# Reworking an antibody Fv against a PemK/MazF family toxin

The target is a PemK/MazF family toxin from a type II toxin-antitoxin system of Mammaliicoccus, and the binder is an antibody Fv. All structures here are computed, and every stated effect on binding comes from a calculation rather than a measurement.

Target sequence: MDLVNTPRDLINKIVYASFPYFDLKTNKKGYKLRPVLIIGAEKDCFECDLTMLPISTVSNKVNLHPIYDVNIGLLECPSLHSIYKEICYVRTHKQSTVYSKDIVTSKKFDDLSITYQEKLEEIKFKVSEFNKTLF

Starting design: VH: QVHLVQSGAEVKKPGASVKVSCKASGYTFTRGDIHWVRQAPGQRLEWMGWIFPGTGETRYSQKFQDRVTITRDTSASTAYMELSSLRSEDTAVYYCALEPNEDLTLGLTIWGQGTMVTVSS VL: DIVMTQSPDSLAVSLGERATINCKSSQNIAELGSSLQNLAWYQQKPGQPPKLLFYWASQQASGVPDRFSGSGSGTDFTLTISSLQAEDVAVYYCHQGRNYPWTFGGGTKVEIK

A model of the two together, with the target as the first chain:
Amino acid sequence: MDLVNTPRDLINKIVYASFPYFDLKTNKKGYKLRPVLIIGAEKDCFECDLTMLPISTVSNKVNLHPIYDVNIGLLECPSLHSIYKEICYVRTHKQSTVYSKDIVTSKKFDDLSITYQEKLEEIKFKVSEFNKTLF
Amino acid sequence: QVHLVQSGAEVKKPGASVKVSCKASGYTFTRGDIHWVRQAPGQRLEWMGWIFPGTGETRYSQKFQDRVTITRDTSASTAYMELSSLRSEDTAVYYCALEPNEDLTLGLTIWGQGTMVTVSS
Amino acid sequence: DIVMTQSPDSLAVSLGERATINCKSSQNIAELGSSLQNLAWYQQKPGQPPKLLFYWASQQASGVPDRFSGSGSGTDFTLTISSLQAEDVAVYYCHQGRNYPWTFGGGTKVEIK
């Protein structure tokens, strides 16, 4: 298990984040765990906001973006621990915020800067290109 | 259906080794960690370690690190746990258990039936 | 190592009555000091492997009856059976997965009074 001392230690890692939801079948609150790629941290100490890219199968293929959805699935990246689907995508056009206390840190991380550096550079480039379309 | 099926009971003498198998079916074997947990008669469960079959990466409890080896054979969809230098206090039921990561369940969701290992002189 | 302490060691409850099982960890088992509690509950019947009941302290595993509930945070956790049924006779274990080694409680045996 990797040490996490500061929020910056999470950057470039695929981690699971908890998202609250309401379960209509049980009529109870619950949590979904989703993989995300952390790309930034608000400040140098916990607790803080983290900037993340969601990771999704994009099951409705109409929603798949031909430029900004970057394949991170096991067919291309077979050594990832956090990804269990043959095909899934880092959504570089869907930057979002997650609060650091909703990040699972007791489980294995994937660190793209170590195992898939070329993929990480592609993701960084696509984020940069998408950001040019903003304001 | 996801299943973990373990090899049969074993009787060993002190100082020997035992190798327990855990055959997985009903899911993609290289996905999800396989944990090994033992339970001596009348005692609590004791975590021994895990393997990620996709890469073969392992983590061991420090208590067992010198004596336990966890491996896998991806072509057979089977994980193995070998415990060496057996002592009488290693007499226990040994379980394999699956920790999946795909469905938001973070726990040992599927367990093998257990393998009794008896160490006696 | 994080020590998990369950109380009581055994519990006798009349059918249809409430059973309450407590689990205390020797240190905080929340992820990053967050709302995510890295605690699971297992039920084990004689001659059977454990069965997962709850994860993240309060999230119900598939196929677990609604009479079971899990709660708690930090170091103090509770499993409750609101109306004990005959099939609930078992040993119940709590389990932390926050730090290696993963550790289990000593168990609580639930019996019919």

H: and L: mark the binder's heavy and light chains, and residues without a prefix belong to the target. Numbering runs sequentially along each chain rather than following an antibody scheme.

In the starting design, the heavy chain covers the target loop around S79 to Y84, with H:R31 against L74 and Y84, and H:F52 against H81. H:E99 and H:D33 form salt bridges with K107 and K108. On the light chain, CDR-L1 follows the stretch from K101 to S106, where L:E31 and L:N38 supply hydrogen bonds. L:W56 rests on L33 and V104.

## L:N99S

This replacement is predicted to be harmless, but no improvement. Neither asparagine nor serine keeps a hold on the target from this CDR-L3 position. L:S34 loses its contacts with K101, apparently at little cost. The starting design stays.

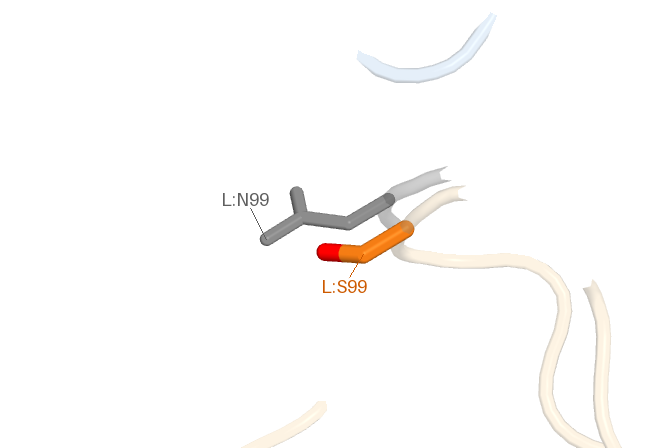
L:N99S has no target residue near enough to draw; in the close-ups the old side chain is gray, the new one orange and target residues blue. Here and below, any dashes link polar atoms that lie close in one sampled model; the text goes by what most predictions agree on, which may be fewer bonds.

## H:F52I/L:W56Y

Predicted affinity falls sharply, and the pair is dropped. In the starting design, the CDR-H2 phenylalanine lies against H81 and the CDR-L2 tryptophan covers L33 and V104. The variant cannot be placed reliably on the target, so its contacts are unknown. Shrinking two aromatic surfaces at once plausibly removes too much support, though either replacement could be mainly responsible.

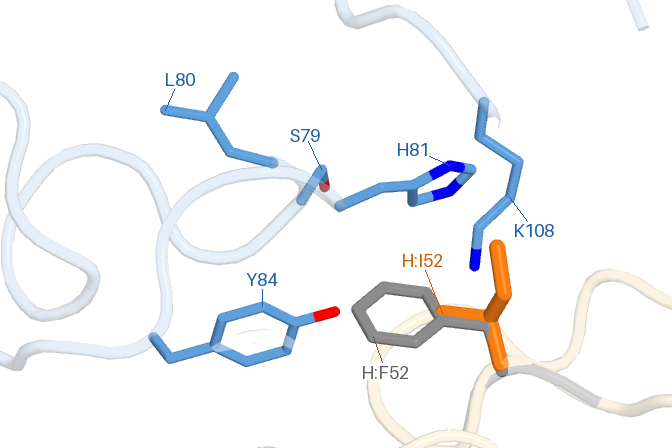
H:F52I, with the variant laid onto the earlier design's pose, beside S79, L80, H81, Y84 and K108.

## H:R31K/H:G107F

Computed binding goes up, and both replacements carry forward. In CDR-H1, lysine keeps arginine's contacts with L74 and Y84 and its hydrogen bond to the I83 backbone, while adding one to the backbone of L80. A flexible chain ending in a compact amine may suit the carbonyls of this loop.

H:107 in CDR-H3 has no lasting target contact as glycine or phenylalanine. Its neighbor H:L106, however, now meets Y16 and bonds to K107 through its own backbone. The phenylalanine might be reshaping the loop, but the two replacements cannot be credited separately.

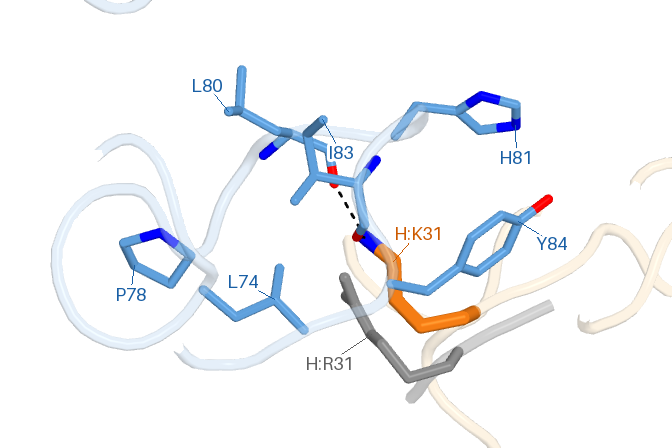
H:R31K beside L74, P78, L80, H81, I83 and Y84.

## L:W102D

The design ranks level with the best design so far and is not kept. This CDR-L3 tryptophan only grazes K107. An aspartate could in principle pair with that lysine, but it forms no persistent contact.

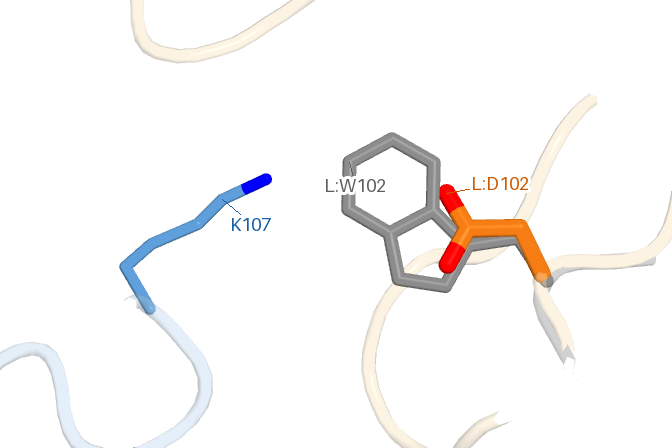
L:W102D with K107.

## H:W50Q

Predicted affinity hardly moves, so tryptophan stays. Its ring lies against K108, whereas glutamine does not engage the target. This CDR-H2 contact seems dispensable: a visible contact is not necessarily an important one.

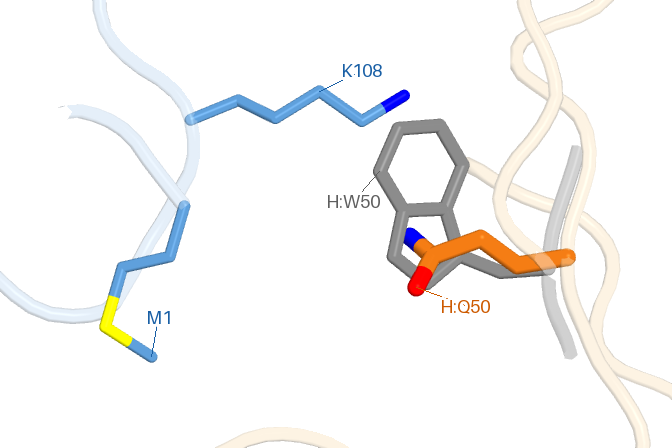
H:W50Q with M1 and K108.

## L:L32N

This design is predicted to bind more tightly and becomes the best design so far. The CDR-L1 leucine sits against V4 and F46 and bonds to T105 through its own backbone. Asparagine gives up those hydrophobic contacts and hydrogen bonds to T105 and the backbone of I103.

An amide can both donate and accept hydrogen bonds, which probably suits the polar groups exposed along this loop. The surroundings adjust too. L:S35 gains a hydrogen bond to Y31, while L:W56 and L:Q59 leave that tyrosine and L:E31 loses some packing with S106.

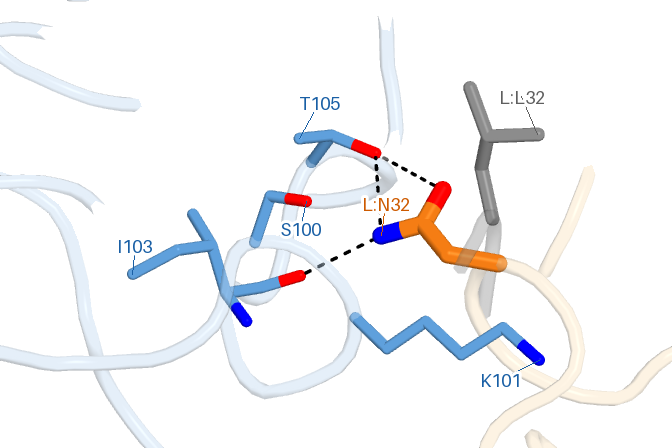
L:L32N, with the old binder laid onto the new pose, beside S100, K101, I103 and T105.

## H:G54A/H:L104G/L:Q37N

Together these replacements are predicted to be helpful, and all three are kept. The CDR-H3 leucine contacts Y16 and L33 on the target's strands, which glycine merely brushes. The new CDR-H2 alanine comes just within reach of P78 and S79. L:37 in CDR-L1 stays off the target in both forms.

Elsewhere, the backbone of H:N101 gains a hydrogen bond to Y16 and H:E57 settles against K108, while L:W56 loses touch with K107. A more flexible, less bulky CDR-H3 may seat better, although no design isolates the glycine's share.

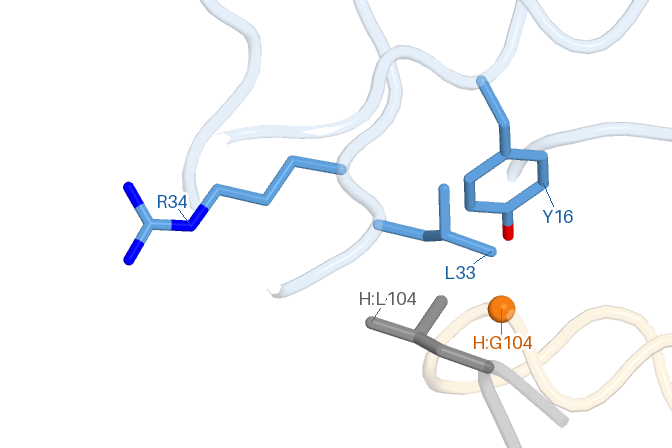
H:L104G beside Y16, L33 and R34.

## H:T55I/L:Y100F

The pair ranks lower and is discarded. In CDR-H2, isoleucine makes fuller contact with S79 than threonine does. L:100 in CDR-L3 has no regular target partner either way, and L:E31 gains interactions with T105 and S106. These added contacts do not explain the decline. Both replacements remove a hydroxyl, which might matter for solvation or loop shape.

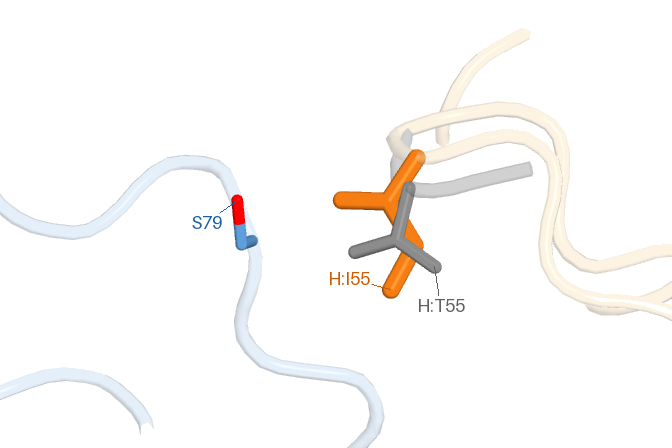
H:T55I with S79.

## L:N32F

The design is predicted to bind more weakly, so asparagine remains. By now it touches K101 as well as bonding to T105 and the I103 backbone. Phenylalanine lies against K101 and T105 but makes neither hydrogen bond. As a lone replacement, this is good evidence that the site prefers those polar interactions to a larger hydrophobic surface.

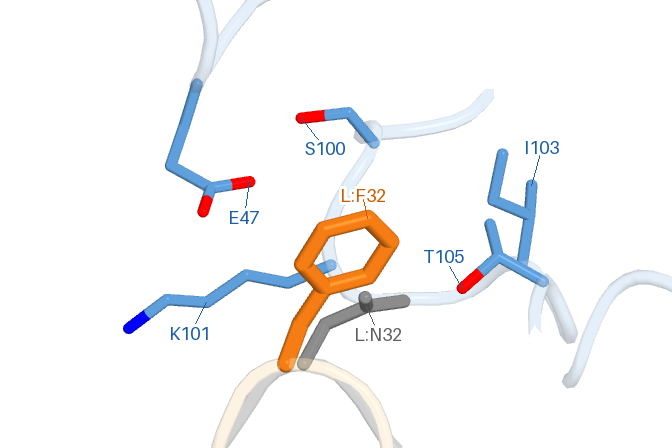
L:N32F among E47, S100, K101, I103 and T105.

## H:R59H/H:T105L

Computed binding is essentially unchanged, and neither replacement is adopted. H:59 in CDR-H2 and H:105 in CDR-H3 lack stable target contacts before and after. Their altered charge and hydrophobicity presumably have little to act on.

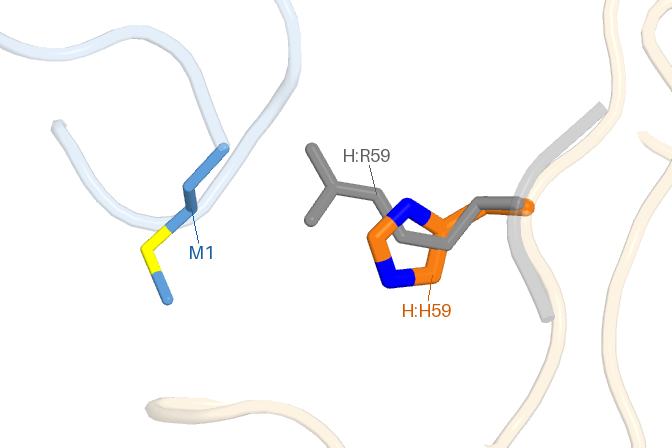
H:R59H with M1.

## H:G104N/L:A30G/L:N32S

This combination is predicted to be harmful and is set aside. At H:104, asparagine contacts L33 and bonds to its backbone, where glycine hardly reaches the target. L:30 in CDR-L1 remains out of contact, and L:R98 picks up a hydrogen bond to T105.

Serine at L:32 still touches K101 but loses the bonds to I103 and T105, perhaps because it is too short. That loss is a plausible cause, suggesting that polarity alone is not enough, but the other two replacements may contribute.

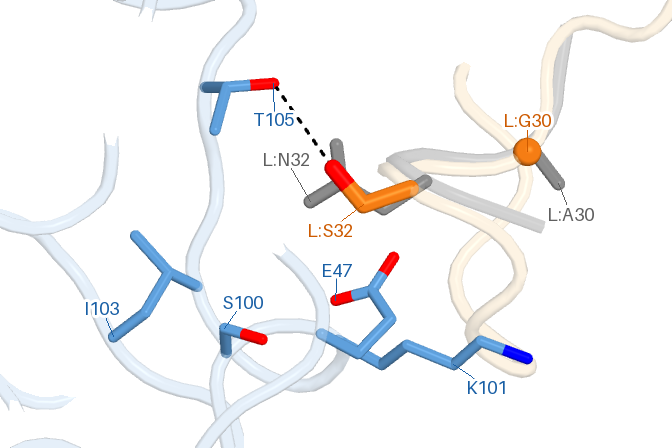
L:N32S and L:A30G, with E47, S100, K101, I103 and T105.

## H:N101Y/L:L36V

The ranking stays about the same, and the best design so far stands. In CDR-H3, tyrosine preserves the bond from its own backbone to Y16 and adds contacts with H81 and S82. In CDR-L1, valine keeps L33 but trades S18 for Y31, which L:W56 also engages. Either the added contacts are worth little or the two replacements offset each other.

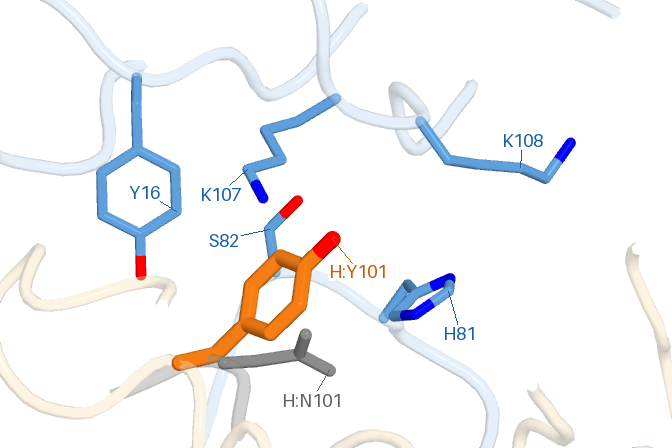
H:N101Y among Y16, H81, S82, K107 and K108.

## H:D103A

Predicted affinity holds steady, and aspartate is retained. It skims Y16 and L33 from CDR-H3, while alanine skims L33 and Y84. The salt bridge from H:E99 to K107 disappears, as does the packing of H:E57 against K108, so neither looks indispensable.

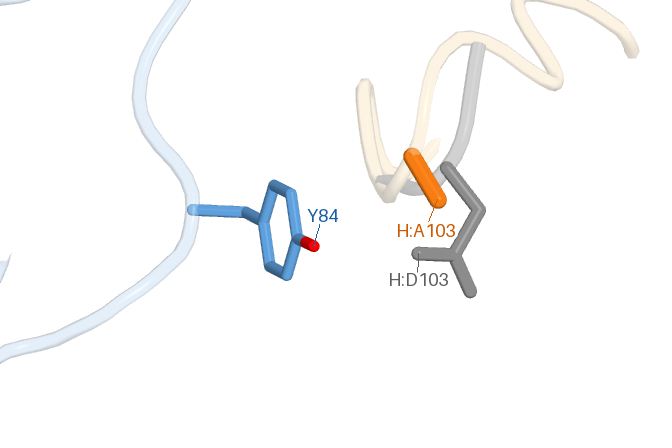
H:D103A with Y84.

## H:R59H/H:T105L/L:Q60R

These replacements are predicted to be neutral and are not carried forward. The earlier heavy-chain pair returns with an arginine in CDR-L2, and none of the three positions engages the target before or after. H:D103 gains a contact with Y84 without apparent benefit.

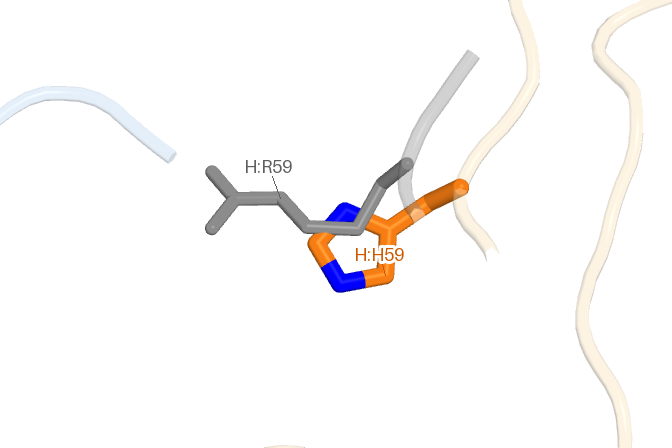
H:R59H, with no target residue near enough to draw.

## H:E102P/L:N32Y

Computed binding goes down, and the pair is left out. Proline in CDR-H3 contacts Y84 as glutamate does. Tyrosine at L:32 abandons K101 and the I103 backbone for V4, N5 and F46, and bonds to T105 through its own backbone, much as the original leucine does.

New contacts from H:L106 to V104 and L:E31 to S106 do not rescue the design. Losing the asparagine's bonds fits the other results at L:32, although proline could also constrain CDR-H3 unfavorably.

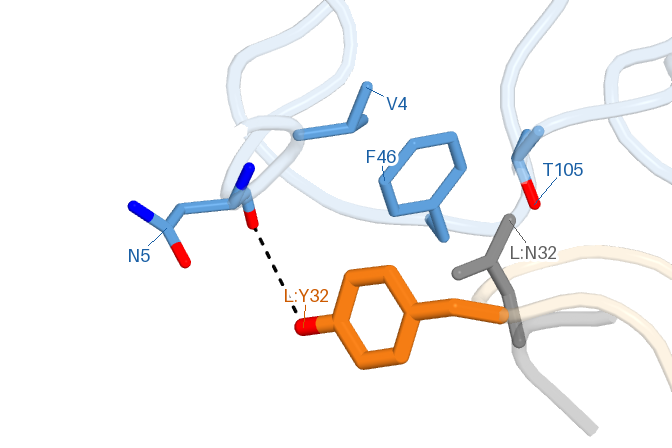
L:N32Y, with the old binder laid onto the new pose, beside V4, N5, F46 and T105.

## The resulting design

The best design overall carries H:R31K/H:G54A/H:L104G/H:G107F/L:L32N/L:Q37N. It ranks far higher than the starting design, and its predicted interface is moderately confident.

Final design: VH: QVHLVQSGAEVKKPGASVKVSCKASGYTFTKGDIHWVRQAPGQRLEWMGWIFPATGETRYSQKFQDRVTITRDTSASTAYMELSSLRSEDTAVYYCALEPNEDGTLFLTIWGQGTMVTVSS VL: DIVMTQSPDSLAVSLGERATINCKSSQNIAENGSSLNNLAWYQQKPGQPPKLLFYWASQQASGVPDRFSGSGSGTDFTLTISSLQAEDVAVYYCHQGRNYPWTFGGGTKVEIK

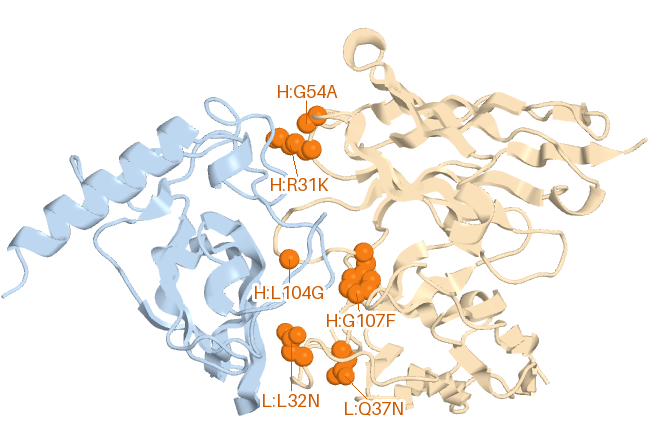
The whole final complex, with the target pale blue, the binder pale orange and side chains that differ from the start as orange spheres.

## What this target wants from a binder

Along the loop from K101 to S106, the predictions favor well-placed hydrogen bonds. The clearest preference is asparagine at L:32, reaching T105 and the I103 backbone. Leucine and phenylalanine rank lower there, as do combinations containing serine or tyrosine. Polar L:E31 and L:N38 add bonds to this loop, though neither is tested by replacement.

On the heavy-chain side, the favored design has lysine at H:31 against L74 and Y84. Its CDR-H3 has glycine at H:104 and phenylalanine at H:107, and uses the backbones of H:N101 and H:L106 to bond with Y16 and K107. These replacements arrive in groups, so they are best kept with their partners. Acidic H:E57 and H:E99 complement K108 and K107, although the bridge to K107 appears expendable.

The predictions also favor keeping the aromatic pair H:F52 and L:W56, the first over S79 to H81 and the second over L33 and V104. Avoid shrinking both together, giving up the amide at L:32, or combining H:T55I with L:Y100F. Expect little predicted gain from the replacements tried at H:50, H:59, H:103, H:105, L:60, L:99 and L:102, or from adding contact area for its own sake.